The target is excisionase from Vibrionaceae, possibly a single domain of it: MELLTLPANKWVGSNIVTATFGLTEEALNNYRQKVWQQGKHYLKIGTSGEASLRKAKIVYNIAEINTWIESYPQQ

The starting antibody Fv, numbered sequentially along each chain, is: VH: EVQLQQSGPELVKPGASVKMSCKASGYDFTFIILHWVKQKPGQGLEWIGYIEPGSGETKYNEKFKGKATLTSDKSSSTAYMELSSLASEDSAVYYCARFNFRKGLLYWGQGTLVTVSA VL: NIMMTQSPSSLAVSAGEKVTMSCKSSQSLLFSDLAIILLAWYQQKPGQSPKLLIYWASKRESGVPDRFTGSGSGTDFTLTISSVQAEDLAVYYCHQTLSGPTFGGGTKLEIK

Modelled complex:
Amino acid sequence: MELLTLPANKWVGSNIVTATFGLTEEALNNYRQKVWQQGKHYLKIGTSGEASLRKAKIVYNIAEINTWIESYPQQ
Amino acid sequence: EVQLQQSGPELVKPGASVKMSCKASGYDFTFIILHWVKQKPGQGLEWIGYIEPGSGETKYNEKFKGKATLTSDKSSSTAYMELSSLASEDSAVYYCARFNFRKGLLYWGQGTLVTVSA
Amino acid sequence: NIMMTQSPSSLAVSAGEKVTMSCKSSQSLLFSDLAIILLAWYQQKPGQSPKLLIYWASKRESGVPDRFTGSGSGTDFTLTISSVQAEDLAVYYCHQTLSGPTFGGGTKLEIK
Repeated sequence: MELLTLPANKWVGSNIVTATFGLTEEALNNYRQKVWQQGKHYLKIGTSGEASLRKAKIVYNIAEINTWIESYPQQ
Repeated sequence: EVQLQQSGPELVKPGASVKMSCKASGYDFTFIILHWVKQKPGQGLEWIGYIEPGSGETKYNEKFKGKATLTSDKSSSTAYMELSSLASEDSAVYYCARFNFRKGLLYWGQGTLVTVSA
Repeated sequence: NIMMTQSPSSLAVSAGEKVTMSCKSSQSLLFSDLAIILLAWYQQKPGQSPKLLIYWASKRESGVPDRFTGSGSGTDFTLTISSVQAEDLAVYYCHQTLSGPTFGGGTKLEIK
């Protein structure tokens, strides 16, 4: 018997980031390119085992993004 | 300062369509999703959907699929909602609203009144 | 889709009285990864757009008077006004943003 009481995973798709913070894909792309660190705020993973810049699925560390947002000027 | 300025009231006939606007200023228009909310007179708030203004990607409340169409024009920082096949139940005030991305819908437009009258 | 149920649908009280209103969700609004609760409260005065009062179930938005208190967790949430004033005449809505954002049906507050 196994209880499924553990919290959700550390790495989430962009839909969860949008639902939590309202950030668009364009914002996420901009932040990945300019301020966020791969391995910390996001990861690129290959859907077929390939990790390429143009074909990789991108997942986000929601906790690290929240920490970054808390330092962001209110707008 | 963040501002959402909506287009003026509309008086329309049943069966017609109407397109209203929401002009955003004071922030990066394409970085934050924009919500649309319906409120019939004397009734509650009903979420219609949202748009990602840069990509144009949308998500709709199932109730409004086929009724509402959300679009945007990033060159003018303006979002649009078109309502089709208007009927009396579509008479309402329609709001656009934006997240403050740490909170909720902090910024609201003033609303656009749509009156459907035979 | 997350159902939001508010009660009562309306109430009337005298100025100075304490008011409590309820919001219930069909599933937990806890986002455990960040230990935040994706529940907000809005005030809508007659003829005005909604105004954000409370976010994350209990955090007061800037400029919101101390008499407004949000509380609750899981699926049960409460908005309390400790000493109602005449300007608090409004409809109050709860709102979840965890999955497919939805509003509660509202609680109308009238001042006798």

All structures and mutation effects described here come from computation, not from laboratory measurement.

## Trial 1

What does heavy P53D, in CDR-H2, do to the starting design?

Prediction: The mutation is computed to be strongly unfavorable. Heavy P53 only grazes target T24, yet with aspartate the antibody cannot be placed reliably on the target. So slight a contact does not explain the loss; the rigid proline may instead help shape the loop.

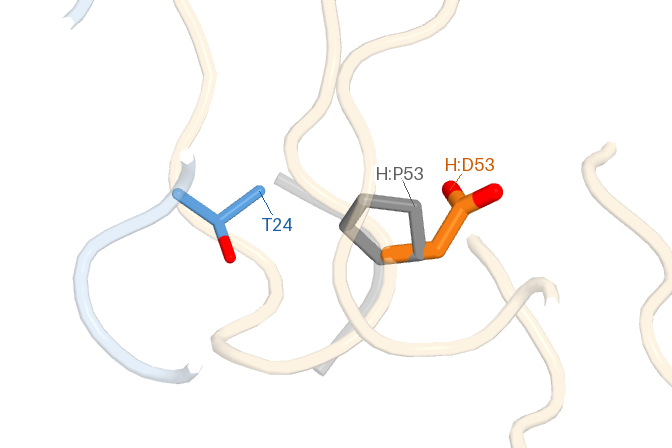
Heavy P53D is overlaid on the parent pose near target T24, with the old side chain gray, the new one orange and the target blue. In every panel, a dashed line is a polar contact in that particular model; the text counts only contacts that most of the models share.

## Trial 2

How do heavy T30D and F31S fare together in CDR-H1?

Prediction: Predicted affinity falls sharply. In the parent sequence, both backbones hydrogen-bond to target T24. Heavy T30 also hydrogen-bonds to target E26, while heavy F31 lies against target E26, A27, N30 and Y31. The variant has no dependable binding mode. Losing the ring or bringing a negative charge near target E26 could each be responsible.

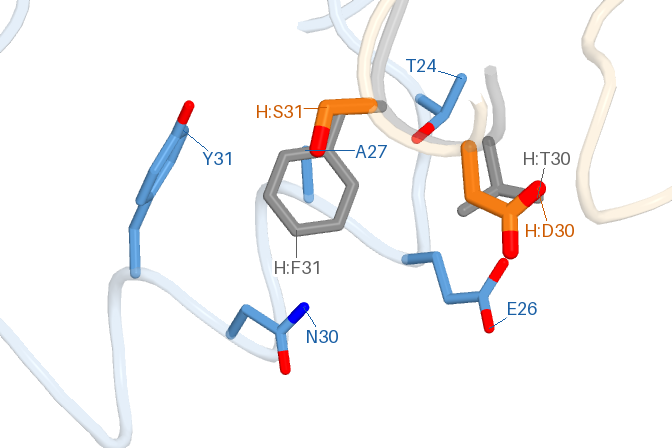
Heavy T30D and F31S appear with target T24, E26, A27, N30 and Y31.

## Trial 3

What follows from heavy G54R in CDR-H2?

Prediction: The predicted effect is strongly negative. Heavy G54 sits at the edge of target E26. Arginine could in principle pair with that acid, but no convincing complex emerges, suggesting that the loop needs glycine's small size or flexibility.

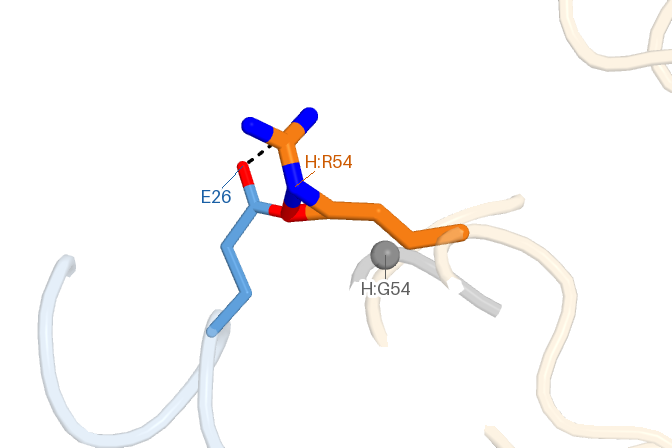
Heavy G54R is shown beside target E26.

## Trial 4

How does the design respond to heavy G26L in CDR-H1?

Prediction: Predicted affinity decreases greatly. Heavy G26 makes only marginal contact with target Q75, and leucine leaves the antibody's placement uncertain. Glycine may permit a backbone turn that other residues strain.

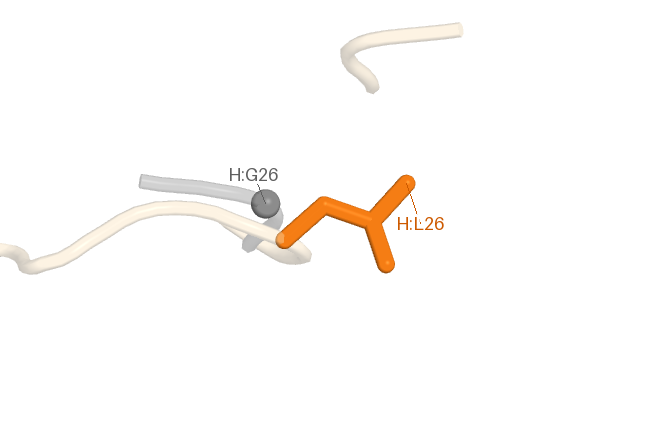
Heavy G26L is overlaid on the parent pose, with no target residue near enough to draw.

## Trial 5

What happens when heavy F31G is made alone in CDR-H1?

Prediction: This is computed to be highly unfavorable. Glycine removes the ring from a residue that rests on target E26, A27, N30 and Y31, and no reliable arrangement remains. Glycine could still offer backbone hydrogen bonds to target T24, so the side chain probably matters, both for packing and for steadying the loop.

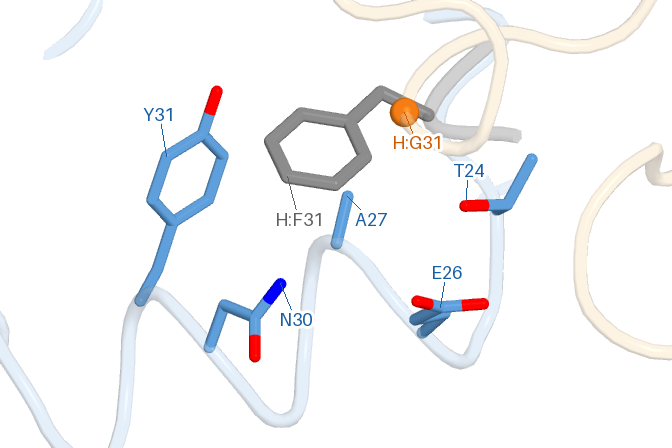
Heavy F31G appears with target T24, E26, A27, N30 and Y31.

## Trial 6

What is the effect of heavy I32E in CDR-H1?

Prediction: Predicted affinity falls steeply. Heavy I32 lightly brushes target G22, L23 and T24, whereas the glutamate variant finds no well-defined position. A charge in place of this hydrophobic side chain may disturb its neighbors, heavy F31 and I33, which both hydrogen-bond to the target backbone.

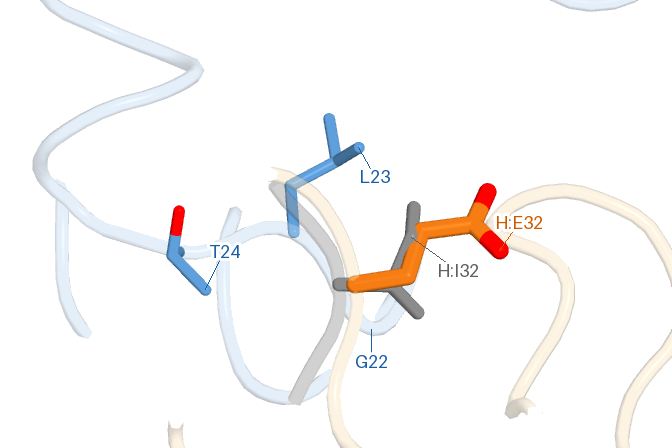
Heavy I32E is drawn with target G22, L23 and T24.

## Trial 7

How does heavy E52W in CDR-H2 combine with light D33W in CDR-L1?

Prediction: The predicted effect is negative. Heavy W52 still rests on target T24, but hydrogen-bonds to the backbone of target L23 instead of E25. Light W33 leans on target K10, where aspartate skims target V12 and I62. Elsewhere, light W56 gains contact with target E70, and heavy I33 loses contact with target T18. The loss cannot be assigned to either tryptophan alone.

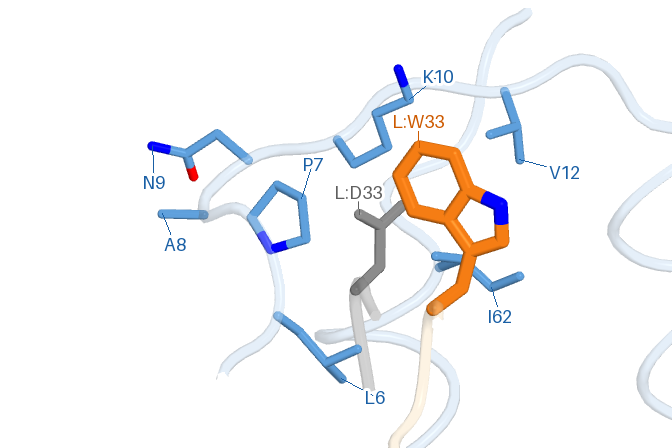
Light D33W is shown with target L6 through K10, V12 and I62.

## Trial 8

What does heavy G26Q do in CDR-H1?

Prediction: There is a large decrease in predicted affinity. The parent sequence has a faint contact here with target Q75, while the variant yields no trustworthy complex. Polar glutamine and nonpolar leucine fare alike, which points to a need for glycine itself.

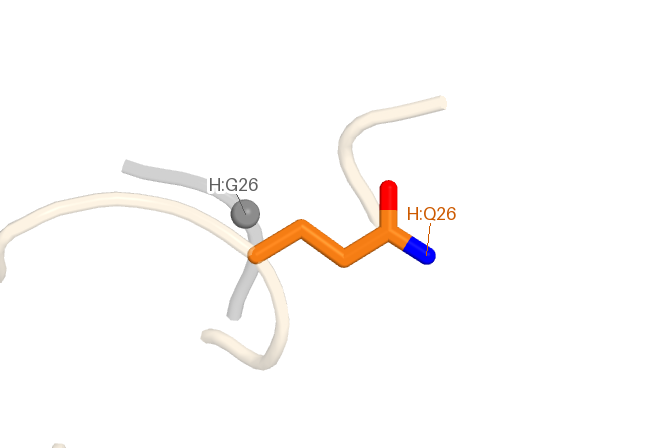
Heavy G26Q is overlaid on the parent pose, with no target residue within drawing range.

## Trial 9

How does light D33Y, in CDR-L1, affect the design?

Prediction: Predicted affinity rises, and this variant replaces the starting design as the parent sequence. Where aspartate hardly reaches target V12 and I62, tyrosine settles against both, along with target K10 and I16. Its ring plausibly suits this largely hydrophobic patch better than a short, charged group. The gain comes despite heavy T30 and I33 losing their packing against target E26 and T18, respectively, and heavy E52 losing its hydrogen bond to target E25.

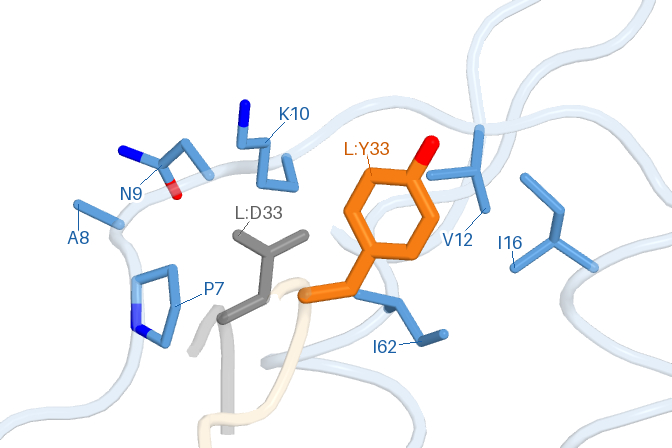
Light D33Y appears with target P7 through K10, V12, I16 and I62.

## Trial 10

What results from pairing heavy F31Y in CDR-H1 with heavy G54E in CDR-H2?

Prediction: The pair is computed to be very unfavorable. In the parent sequence, heavy F31 lies against target A27, N30 and Y31, and heavy G54 just reaches target E26; the variant cannot be positioned with any certainty. The added hydroxyl may crowd the target helix, or the glycine may be hard to replace, as heavy G54R suggests. This trial does not separate the two.

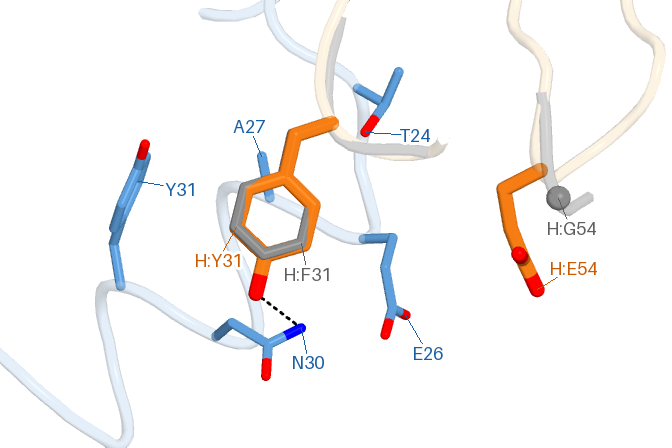
Heavy F31Y and G54E are drawn with target T24, E26, A27, N30 and Y31.

## Trial 11

What happens with heavy R102G in CDR-H3?

Prediction: The predicted effect is positive, and the mutation joins light D33Y in the parent sequence. Arginine lies against target F21, I69 and E70 and forms a salt bridge with that glutamate, whereas glycine merely skims target T20 and F21. However, heavy K103 takes over the salt bridge, and heavy V2 in the framework gains contact with target Q75. Glycine may let the loop rearrange into a better overall fit.

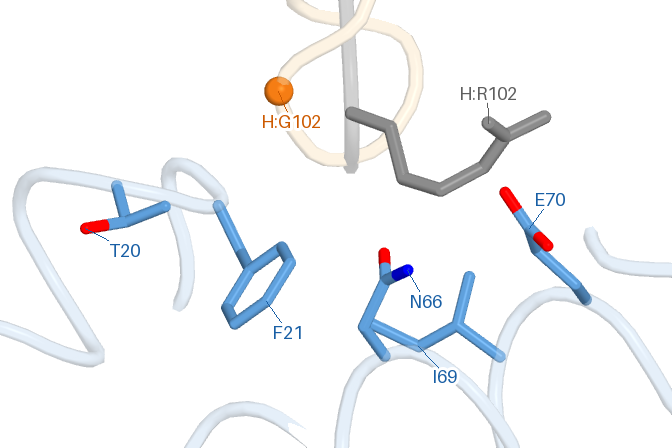
Heavy R102G is shown with target T20, F21, N66, I69 and E70.

## Trial 12

How does heavy I32F fare in CDR-H1?

Prediction: Predicted affinity is essentially unchanged, so the mutation is not kept. Isoleucine has only glancing contacts with target G22, L23, T24 and Q75. Phenylalanine presses against target L23, as heavy I33 now does too, without a clear benefit. Taken with heavy I32E, this suggests that hydrophobic character matters more here than size.

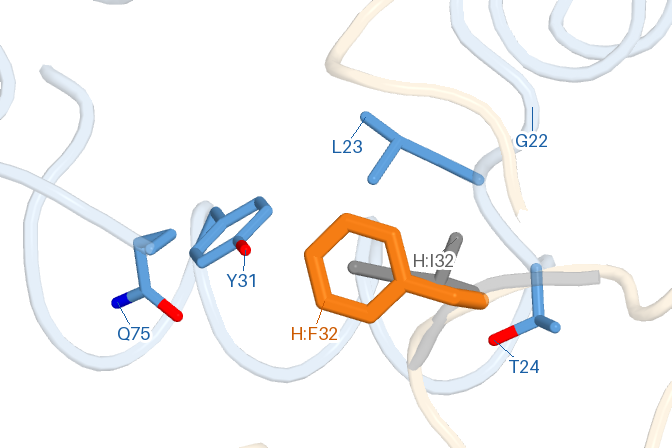
Heavy I32F appears with target G22, L23, T24, Y31 and Q75.

## Trial 13

What follows from heavy Y27L in CDR-H1?

Prediction: Predicted affinity falls by a wide margin. Heavy Y27 rests against Q75, the last residue of the target sequence, and with leucine the binding mode becomes uncertain. The broad aromatic side chain may support both that contact and the shape of CDR-H1.

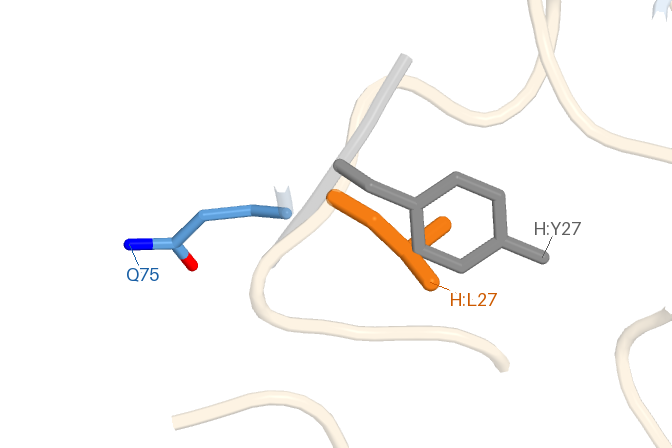
Heavy Y27L is overlaid on the parent pose beside target Q75.

## Trial 14

What is the effect of light Y33Q in CDR-L1?

Prediction: The mutation is computed to be unfavorable, and tyrosine stays. In the current parent sequence, light Y33 covers target N9, V12, I16 and I62, but glutamine retains only the polar N9. This supports the idea that tyrosine earns its place through hydrophobic packing.

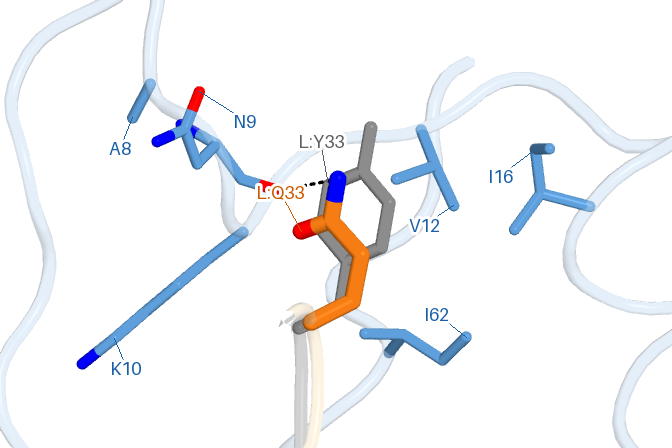
Light Y33Q is drawn with target A8, N9, K10, V12, I16 and I62.

## Trial 15

How do heavy F99Q and L106K act together in CDR-H3?

Prediction: Predicted affinity increases, and both mutations are kept. Heavy F99 only brushes target F21 and G22 in the parent sequence, whereas glutamine fits against both. Heavy position 106 has no consistent target contact as leucine or lysine, and heavy E52 regains its hydrogen bond to the backbone of target E25. The slimmer glutamine may fit better, or lysine may act indirectly through the loop; neither is tested alone.

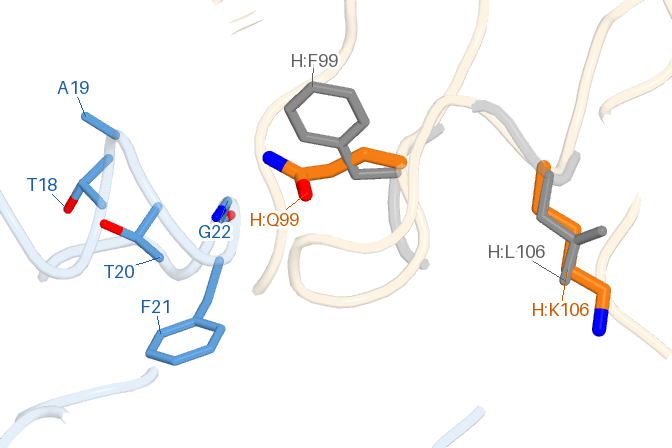
Heavy F99Q and L106K are shown with target T18 through G22.

## The resulting design

The best design carries light D33Y and heavy F99Q, R102G and L106K, and its predicted affinity is far above that of the start: VH: EVQLQQSGPELVKPGASVKMSCKASGYDFTFIILHWVKQKPGQGLEWIGYIEPGSGETKYNEKFKGKATLTSDKSSSTAYMELSSLASEDSAVYYCARQNFGKGLKYWGQGTLVTVSA VL: NIMMTQSPSSLAVSAGEKVTMSCKSSQSLLFSYLAIILLAWYQQKPGQSPKLLIYWASKRESGVPDRFTGSGSGTDFTLTISSVQAEDLAVYYCHQTLSGPTFGGGTKLEIK

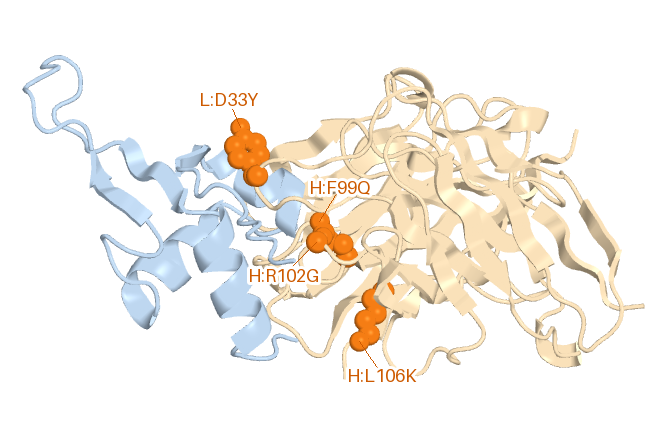
The final complex shows the target in pale blue and the binder in pale orange, with side chains that differ from the start as orange spheres.

## What this target wants

The predictions favor a CDR-H1 that hydrogen-bonds through the backbones of heavy T30, F31 and I33 to target G22 and T24, with phenylalanine at heavy 31 against the adjoining helix and heavy E52 reaching the backbone of target E25. They also favor covering the patch around target V12, I16, F21 and I62 with aromatic or aliphatic side chains: light F31, Y33 and L34.

In CDR-H3, the preferred combination is glycine at heavy 102 with heavy Q99 and K106. In the modelled complex, heavy K103 supplies a positive charge for target E70, heavy F101 lays a ring against target L23 and I69, and heavy R98 joins heavy V2 and Y27 around target Q75.

The predictions argue against replacing heavy G26 or G54 with larger residues, putting an acid at heavy 32 or 53, removing the ring at heavy 27 or 31, and using aspartate or glutamine at light 33. Several of these positions scarcely meet the target, so sparse contact does not mean that a residue is free to change.